# Nanobody substitutions at the surface of glutaredoxin 1

The target was glutaredoxin 1 (Grx1): MFTVIFGRPGCPYCVRAKELAERLKEQRDDFDFRYVDIHAEGITKADLEKTVGKPVETVPQIFVDEKHIGGCTDFEAYVKEHQLLQ

The starting nanobody, numbered sequentially along its chain, was: EVQLVESGGGLVQPGGSLRLSCAASGFTSRFKVLGWFRQAPGQEREFVALIMIIFRRTDYSDSARGRFTISRDNAKNTVYLQMNSLKPEDTGVYFCAASRSLLASRREEFDYWGQGTQVTVSS

Structure prediction before any mutation:
């Protein structure tokens, strides 16, 4: 299971999503993730919108196995729904 | 200005191997998918292999899987295609391609193209 979190510095929801992914990696051998600073990687809003297939207004934007999950709260709901943490 | 320059094509016997190189220059930090396509005479340009950089994934066409390997050298801004067990149907012009899109796989999703290098597999 590979998760990509697109975020930026100074974004509380990005920190919250990253911390959840860090907990998942600590507890699960089958989980890994990459946190991507969109400014550092030269990833524009338009790049994200093309990938998501719809308008993107906020960060974070989170993909699990290349499927767009949404933002931080969507990721938290995904983790709960799929029982990824004990 | 972005440039993609392929090299390493040539004439090879069936069962042989070739290694293609694609040197990239310009604003290459925007490339998020790198790939190889090929075109036989009278055919459309078809997908061979790609690397999705951010998602750390490679993909291959059915005809390439198991015989070809795409790889990347970040330090040299170069992508490679190692082609083994070559067949006459692999004959064609091989194009390096790059996309700014984070998830690209179809020909239409690639923004930049090289001029191509000829690969001929014949006895």
């Amino acid at each position: 299971m590979f998760t990509v979190i697109f975020g930026r510095p100074g974004c509380p929801y990005c920190v919250r999503a990253k911390e959840l992914a860090e907990r998942l990696k600590e507890q699960r051998d089958d989980f890994d993730f990459r946190y991507v600073d969109i400014h550092a990687e030269g990833i524009t809003k338009a790049d994200l919108e093309k990938t998501v297939g719809k308008p993107v207004e906020t960060v974070p934007q989170i993909f699990v196995d290349e499927k767009h999950i949404g933002g931080c709260t969507d990721f938290e709901a995904y983790v709960k729904e799929h029982q990824l943490l004990q | 200005e972005v440039q993609l320059v392929e090299s390493g094509g040539g004439l090879v016997q069936p069962g042989g191997s070739l290694r293609l190189s694609c040197a990239a220059s310009g604003f290459t930090s925007r490339f998020k998918v790198l790939g190889w396509f090929r075109q036989a005479p009278g055919q459309e340009r078809e997908f061979v292999a790609l690397i999705m950089i951010i998602f750390r994934r490679t993909d291959y066409s059915d005809s390439a899987r198991g015989r070809f390997t795409i790889s990347r050298d970040n330090a040299k801004n170069t992508v490679y295609l190692q082609m083994n067990s070559l067949k006459p149907e692999d004959t064609g012009v091989y194009f390096c391609a790059a996309s700014r899109s984070l998830l690209a796989s179809r020909r239409e999703e690639f923004d930049y193209w090289g001029q191509g290098t000829q690969v001929t597999v014949s006895s």

Nothing here was measured; all structures and outcomes came from computational prediction.

## 1. Ile54Lys

Ile54, in the binder's CDR2, rested against target Phe6 and made a backbone hydrogen bond to target Arg34. Its substitution by lysine was predicted to be very harmful, and the starting design remained the incumbent. The mutant could not be placed reliably on Grx1, plausibly because burying a charge beside an aromatic ring cost too much.

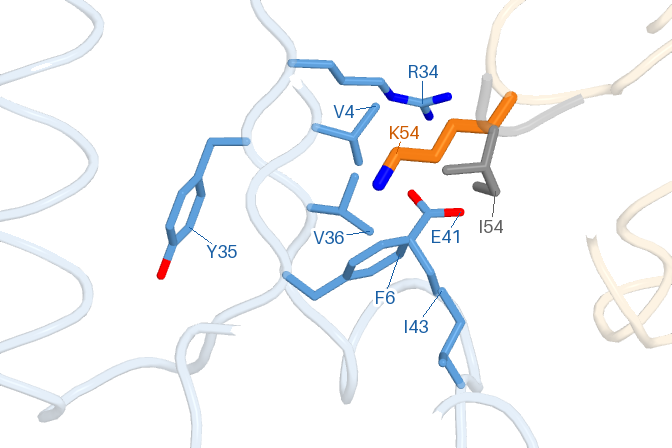
Ile54Lys laid onto the incumbent's pose, with the old side chain in gray, the new one in orange and target residues, including Phe6 and Arg34, in blue. The close-ups each come from a single predicted structure, whose polar contacts are dashed; the description keeps to bonds found in a majority of the models.

## 2. Arg57Lys and Ser101Arg

Arg57 in CDR2 formed a salt bridge with target Glu66, while Ser101 in CDR3 hydrogen-bonded to target Lys50. Changing them to lysine and arginine, respectively, was predicted to be harmless but no gain, so neither was kept. Lys57 preserved the salt bridge, whereas Arg101 only grazed Lys50, suggesting that the serine's hydrogen bond mattered little.

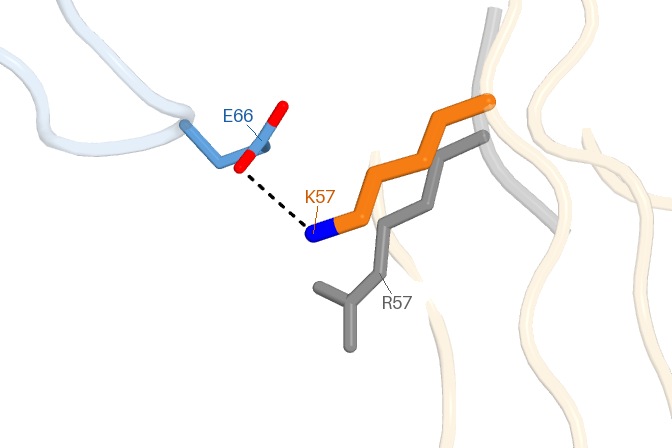
Arg57Lys beside target Glu66.

## 3. Phe55Tyr

This substitution added a hydroxyl to Phe55 of CDR2, whose ring lay among target Val4, Phe6, Phe63 and Glu66. The mutant underperformed badly in silico and was dropped. No dependable binding mode emerged; the largely nonpolar site may have offered neither room nor a well-placed partner for the hydroxyl.

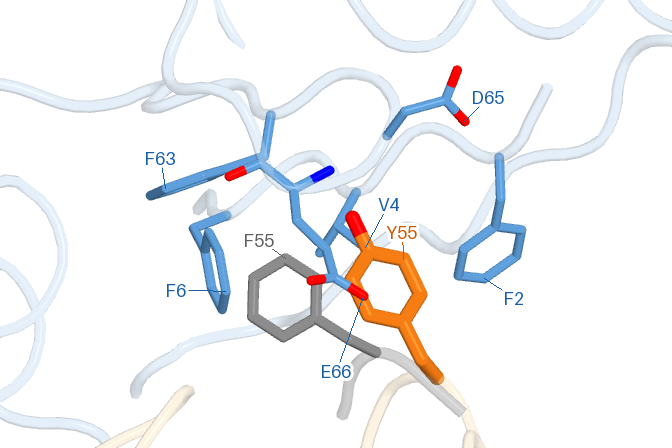
Phe55Tyr laid onto the incumbent's pose among target Val4, Phe6, Phe63 and Glu66.

## 4. Leu102Trp

Tryptophan replaced Leu102, the CDR3 residue touching target Phe6, Ile43 and Thr51. It came out far behind in the prediction, and leucine stayed. The complex was too uncertain to assign contacts, but with both residues hydrophobic, excess bulk was the likely problem.

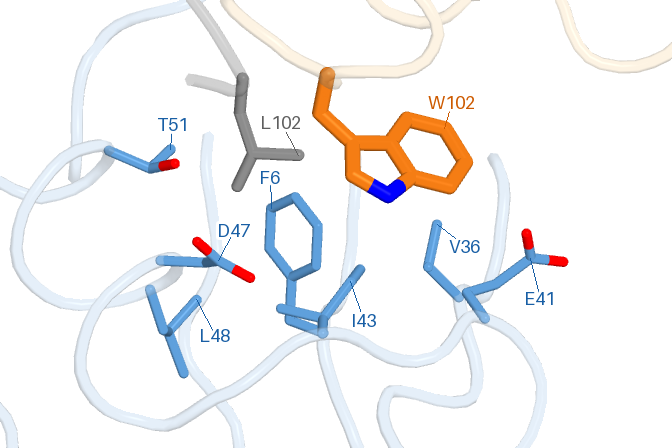
Leu102Trp near target Phe6, Ile43 and Thr51.

## 5. Phe55Glu

Here glutamate took the place of the binder's Phe55, against target Val4, Phe6, Phe63 and Glu66. The mutant was expected to be a much weaker binder and was set aside. It found no convincing position on the target, probably because it removed the aromatic packing and brought a carboxylate to a greasy patch bordered by an acid.

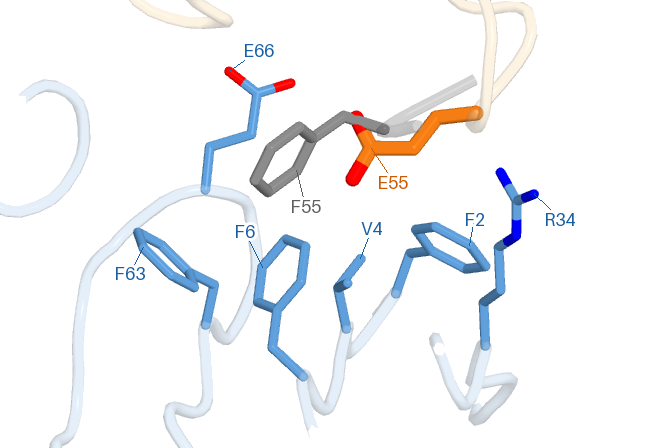
Phe55Glu superposed on the incumbent's pose, with target Val4, Phe6, Phe63 and Glu66.

## 6. Leu102Asp

The binder's Leu102, lying against target Phe6, Ile43 and Thr51, became aspartate. The modelled interface deteriorated, and the incumbent stood. Asp102 still reached Phe6 and Thr51 and hydrogen-bonded to the latter, but lost Ile43. The new bond presumably did not repay the cost of stripping water from a charged group.

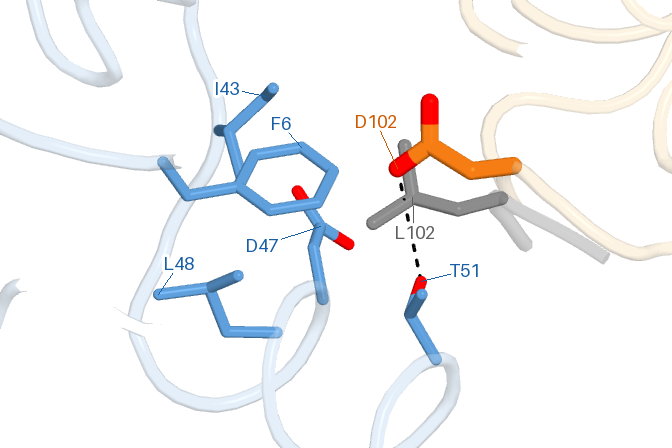
Leu102Asp with target Phe6, Ile43, Asp47 and Thr51.

## 7. Met52Lys

Met52 in CDR2, which made only glancing contact with target Glu66, was changed to lysine. This mutant outperformed the starting design in silico and became the incumbent. Lys52 lay against Glu66 and formed a salt bridge with it. The gain probably came from giving an acidic neighbour a complementary charge on a similarly long, flexible side chain.

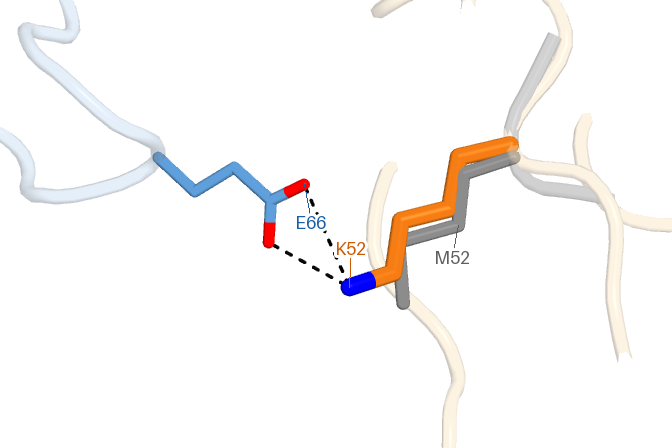
Met52Lys next to target Glu66.

## 8. Arg30Ser

With Lys52 in place, serine was substituted for Arg30, a CDR1 residue that just brushed target Gly42. The prediction was essentially unchanged, and arginine was retained. Ser30 made no persistent contact with Grx1, consistent with a peripheral position that had little to lose.

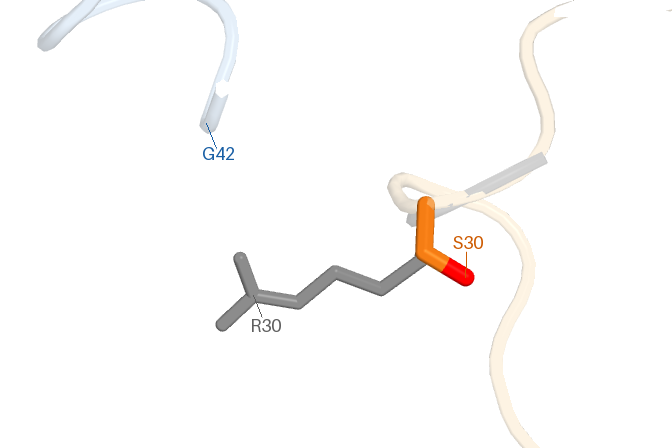
Arg30Ser near target Gly42.

## 9. Leu103Trp

Leu103 in CDR3 touched target Thr51, Phe63 and Glu66. Tryptophan there came out level with the incumbent in the prediction and was not adopted. Trp103 kept Thr51 and Glu66, added a hydrogen bond to Thr51 and lost Phe63, while contacts shifted in the other loops. The position apparently had room for a large ring, with gains and losses cancelling.

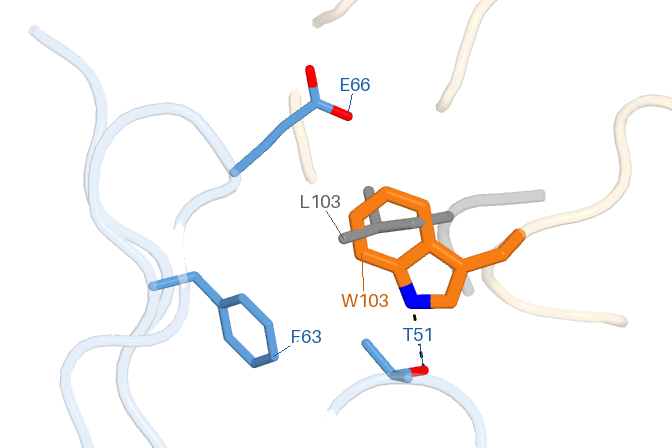
Leu103Trp with target Thr51, Phe63 and Glu66.

## 10. Ser101Trp

The binder's Ser101, hydrogen-bonded to target Lys50, was enlarged to tryptophan. The modelled interface neither improved nor deteriorated, so serine stayed. The indole lay against target Asp47 and Lys50 without the hydrogen bond, seemingly an even exchange on this charged helical surface.

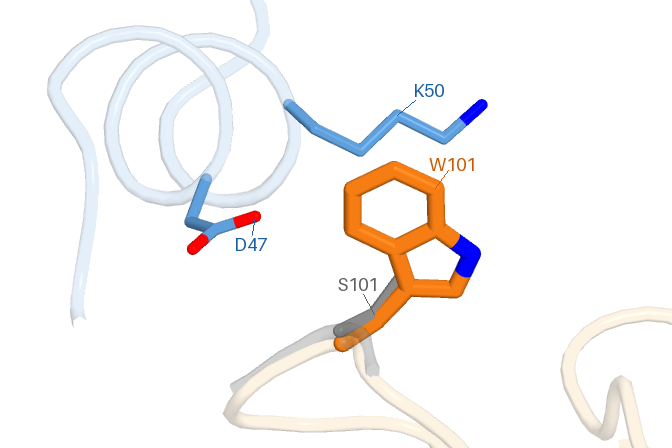
Ser101Trp beside target Asp47 and Lys50.

## 11. Arg57Trp

In the incumbent, the binder's Arg57 only skimmed target Glu66. Replacing it with tryptophan was predicted to be harmful, and the substitution was rejected. Trp57 leaned on Glu66 and hydrogen-bonded to it, but binder Lys52 lost its packing there and binder Ser101 its hydrogen bond to target Lys50. Since lysine had been tolerated at position 57, the loss of positive charge was a plausible cause.

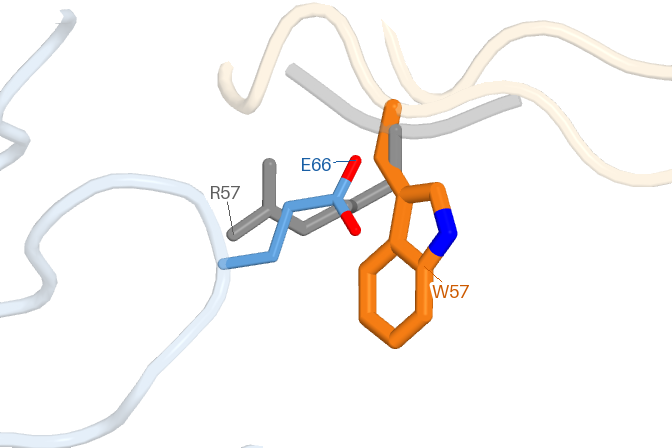
Arg57Trp at target Glu66, with the old binder laid onto the new pose.

## 12. Arg56Tyr and Leu102Arg

Tyrosine replaced CDR2's Arg56, which lay against the like-charged target Arg34, and arginine replaced Leu102, which touched target Phe6, Ile43 and Thr51. The pair fell far behind in the prediction and was discarded. No trustworthy complex was obtained. A long, charged residue at 102 was the natural suspect, given tryptophan and aspartate there, but the two effects could not be separated.

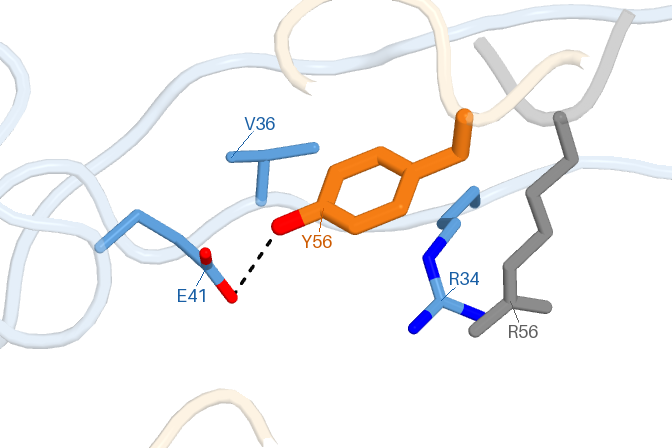
Arg56Tyr near target Arg34, Val36 and Glu41.

## 13. Ile53Val

Ile53 in CDR2, in marginal contact with target Arg34, was shortened to valine. The mutant performed about as well as the incumbent in silico and did not displace it. Val53 had the same faint contact, so the missing methyl group probably contributed little to the interface.

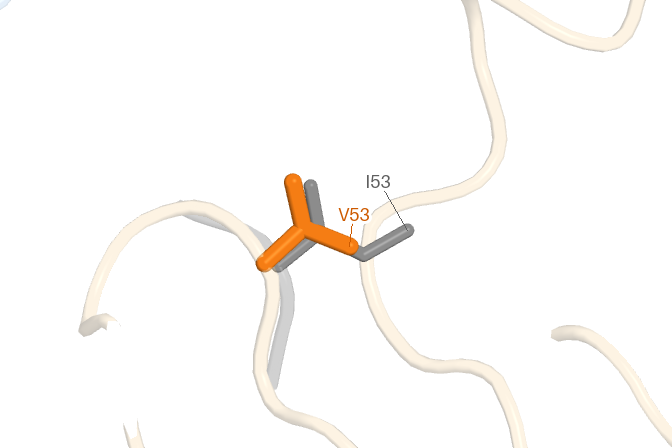
Ile53Val, with no target residue near enough to be drawn.

## 14. Phe31Leu and Ser101Ile

Phe31 in CDR1, which had no lasting target contact, became leucine, and Ser101, hydrogen-bonded to target Lys50, became isoleucine. The mutant was expected to be a stronger binder, and both substitutions passed into the new incumbent. Leu31 still had no regular partner on Grx1, and Ile101 only lightly met target Lys50 and Thr51. These contacts did not explain the gain, and neither substitution could be credited alone.

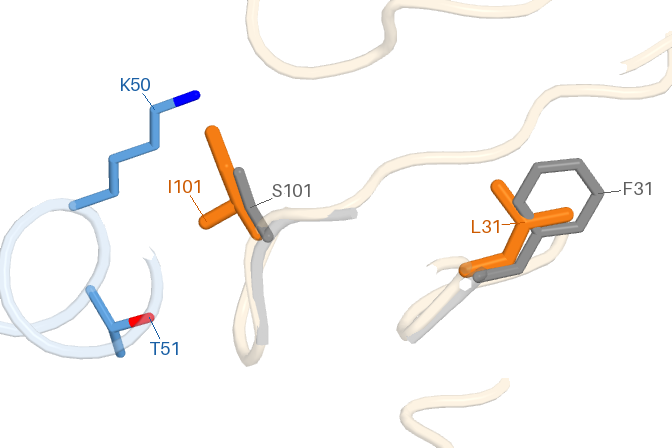
Ser101Ile and Phe31Leu, with target Lys50 and Thr51.

## 15. Ile54Tyr and Leu102Asn

The binder's Ile54 now touched target Phe6, Val36, Glu41 and Ile43, besides its backbone bond to Arg34, while Leu102 met target Phe6, Ile43 and Thr51. With tyrosine and asparagine in their respective places, the modelled interface deteriorated sharply, and neither was kept. Tyr54 hydrogen-bonded to Glu41 and Asn102 to Thr51, but both lost Phe6. New polar bonds seemed a poor trade for nonpolar contact with that ring, though each substitution's share was unknown.

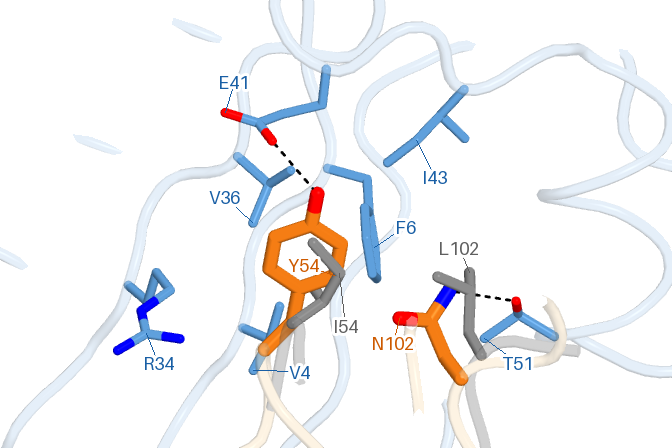
Ile54Tyr and Leu102Asn among target Phe6, Val36, Glu41, Ile43 and Thr51.

## 16. Ile53Leu and Phe55Met

In CDR2, leucine replaced Ile53, which scarcely reached target Arg34, and methionine replaced Phe55, seated on target Val4, Phe6, Phe63 and Glu66. The mutant underperformed by a wide margin in silico, leaving the incumbent in place. Both new residues kept their predecessors' neighbours, but binder Ile54 lost target Val36 and binder Leu102 lost target Ile43. A flexible methionine may have filled the site less well than a flat ring, although Ile53Leu could also have contributed.

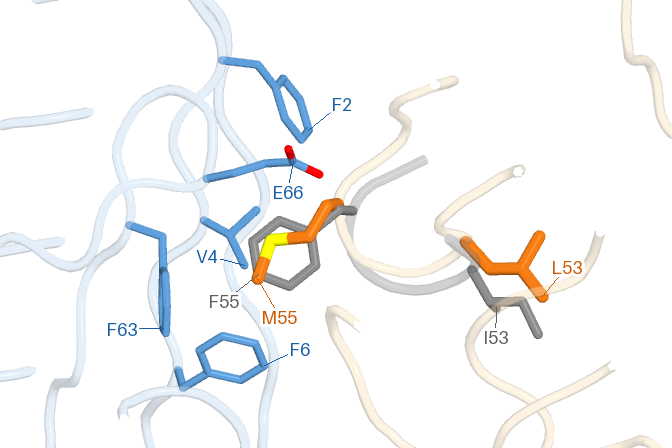
Phe55Met and Ile53Leu, with target Val4, Phe6, Phe63 and Glu66.

## 17. Leu102Pro

Proline was substituted for the binder's Leu102, still against target Phe6, Ile43 and Thr51. This was predicted to be helpful, and the mutant became the incumbent. Pro102 held Phe6 and Thr51 but not Ile43. Elsewhere, binder Lys32 gained a salt bridge to target Glu41, and binder Ile54 exchanged target Ile43 for Val4. A compact nonpolar ring may have suited the site while stiffening CDR3 and letting the other loops settle.

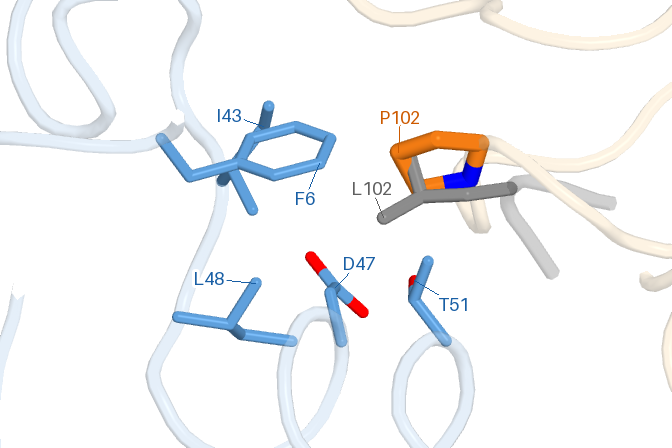
Leu102Pro near target Phe6, Ile43 and Thr51.

## What Grx1 wanted from a binder

The best design carried Phe31Leu, Met52Lys, Ser101Ile and Leu102Pro, had a confidently modelled interface and came out far ahead of the start in the prediction: EVQLVESGGGLVQPGGSLRLSCAASGFTSRLKVLGWFRQAPGQEREFVALIKIIFRRTDYSDSARGRFTISRDNAKNTVYLQMNSLKPEDTGVYFCAASRIPLASRREEFDYWGQGTQVTVSS

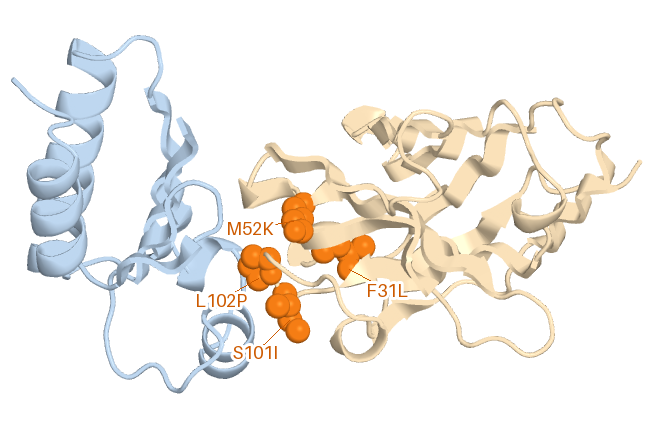
The final complex, with Grx1 in pale blue, the nanobody in pale orange and side chains that differ from the start as orange spheres.

Above all, the predictions favored close nonpolar cover for the target's strand residues Val4, Phe6 and Phe63. In the binder, that meant isoleucine at 54, phenylalanine at 55 and a compact hydrophobic residue at 102, where proline surpassed leucine. Backbone hydrogen bonds from binder residues 53 and 54 to target Arg34 flanked this core.

Around it, they favored positive side chains facing the target's acids: binder Lys52 and Arg57 at Glu66, Lys32 at Glu41, Arg56 at Asp32 and Arg100 at Asp47. Only positions 52 and 57 had support from single substitutions. Binder positions 30, 101 and 103 tolerated the replacements tried, and 53 accepted valine.

The predictions argued against charge at 54, 55 or 102, a hydroxyl on the ring at 55, a bulky aromatic at 102 and tryptophan in place of the cation at 57. Added hydrogen bonds did not rescue mutants that gave up nonpolar contact in the core.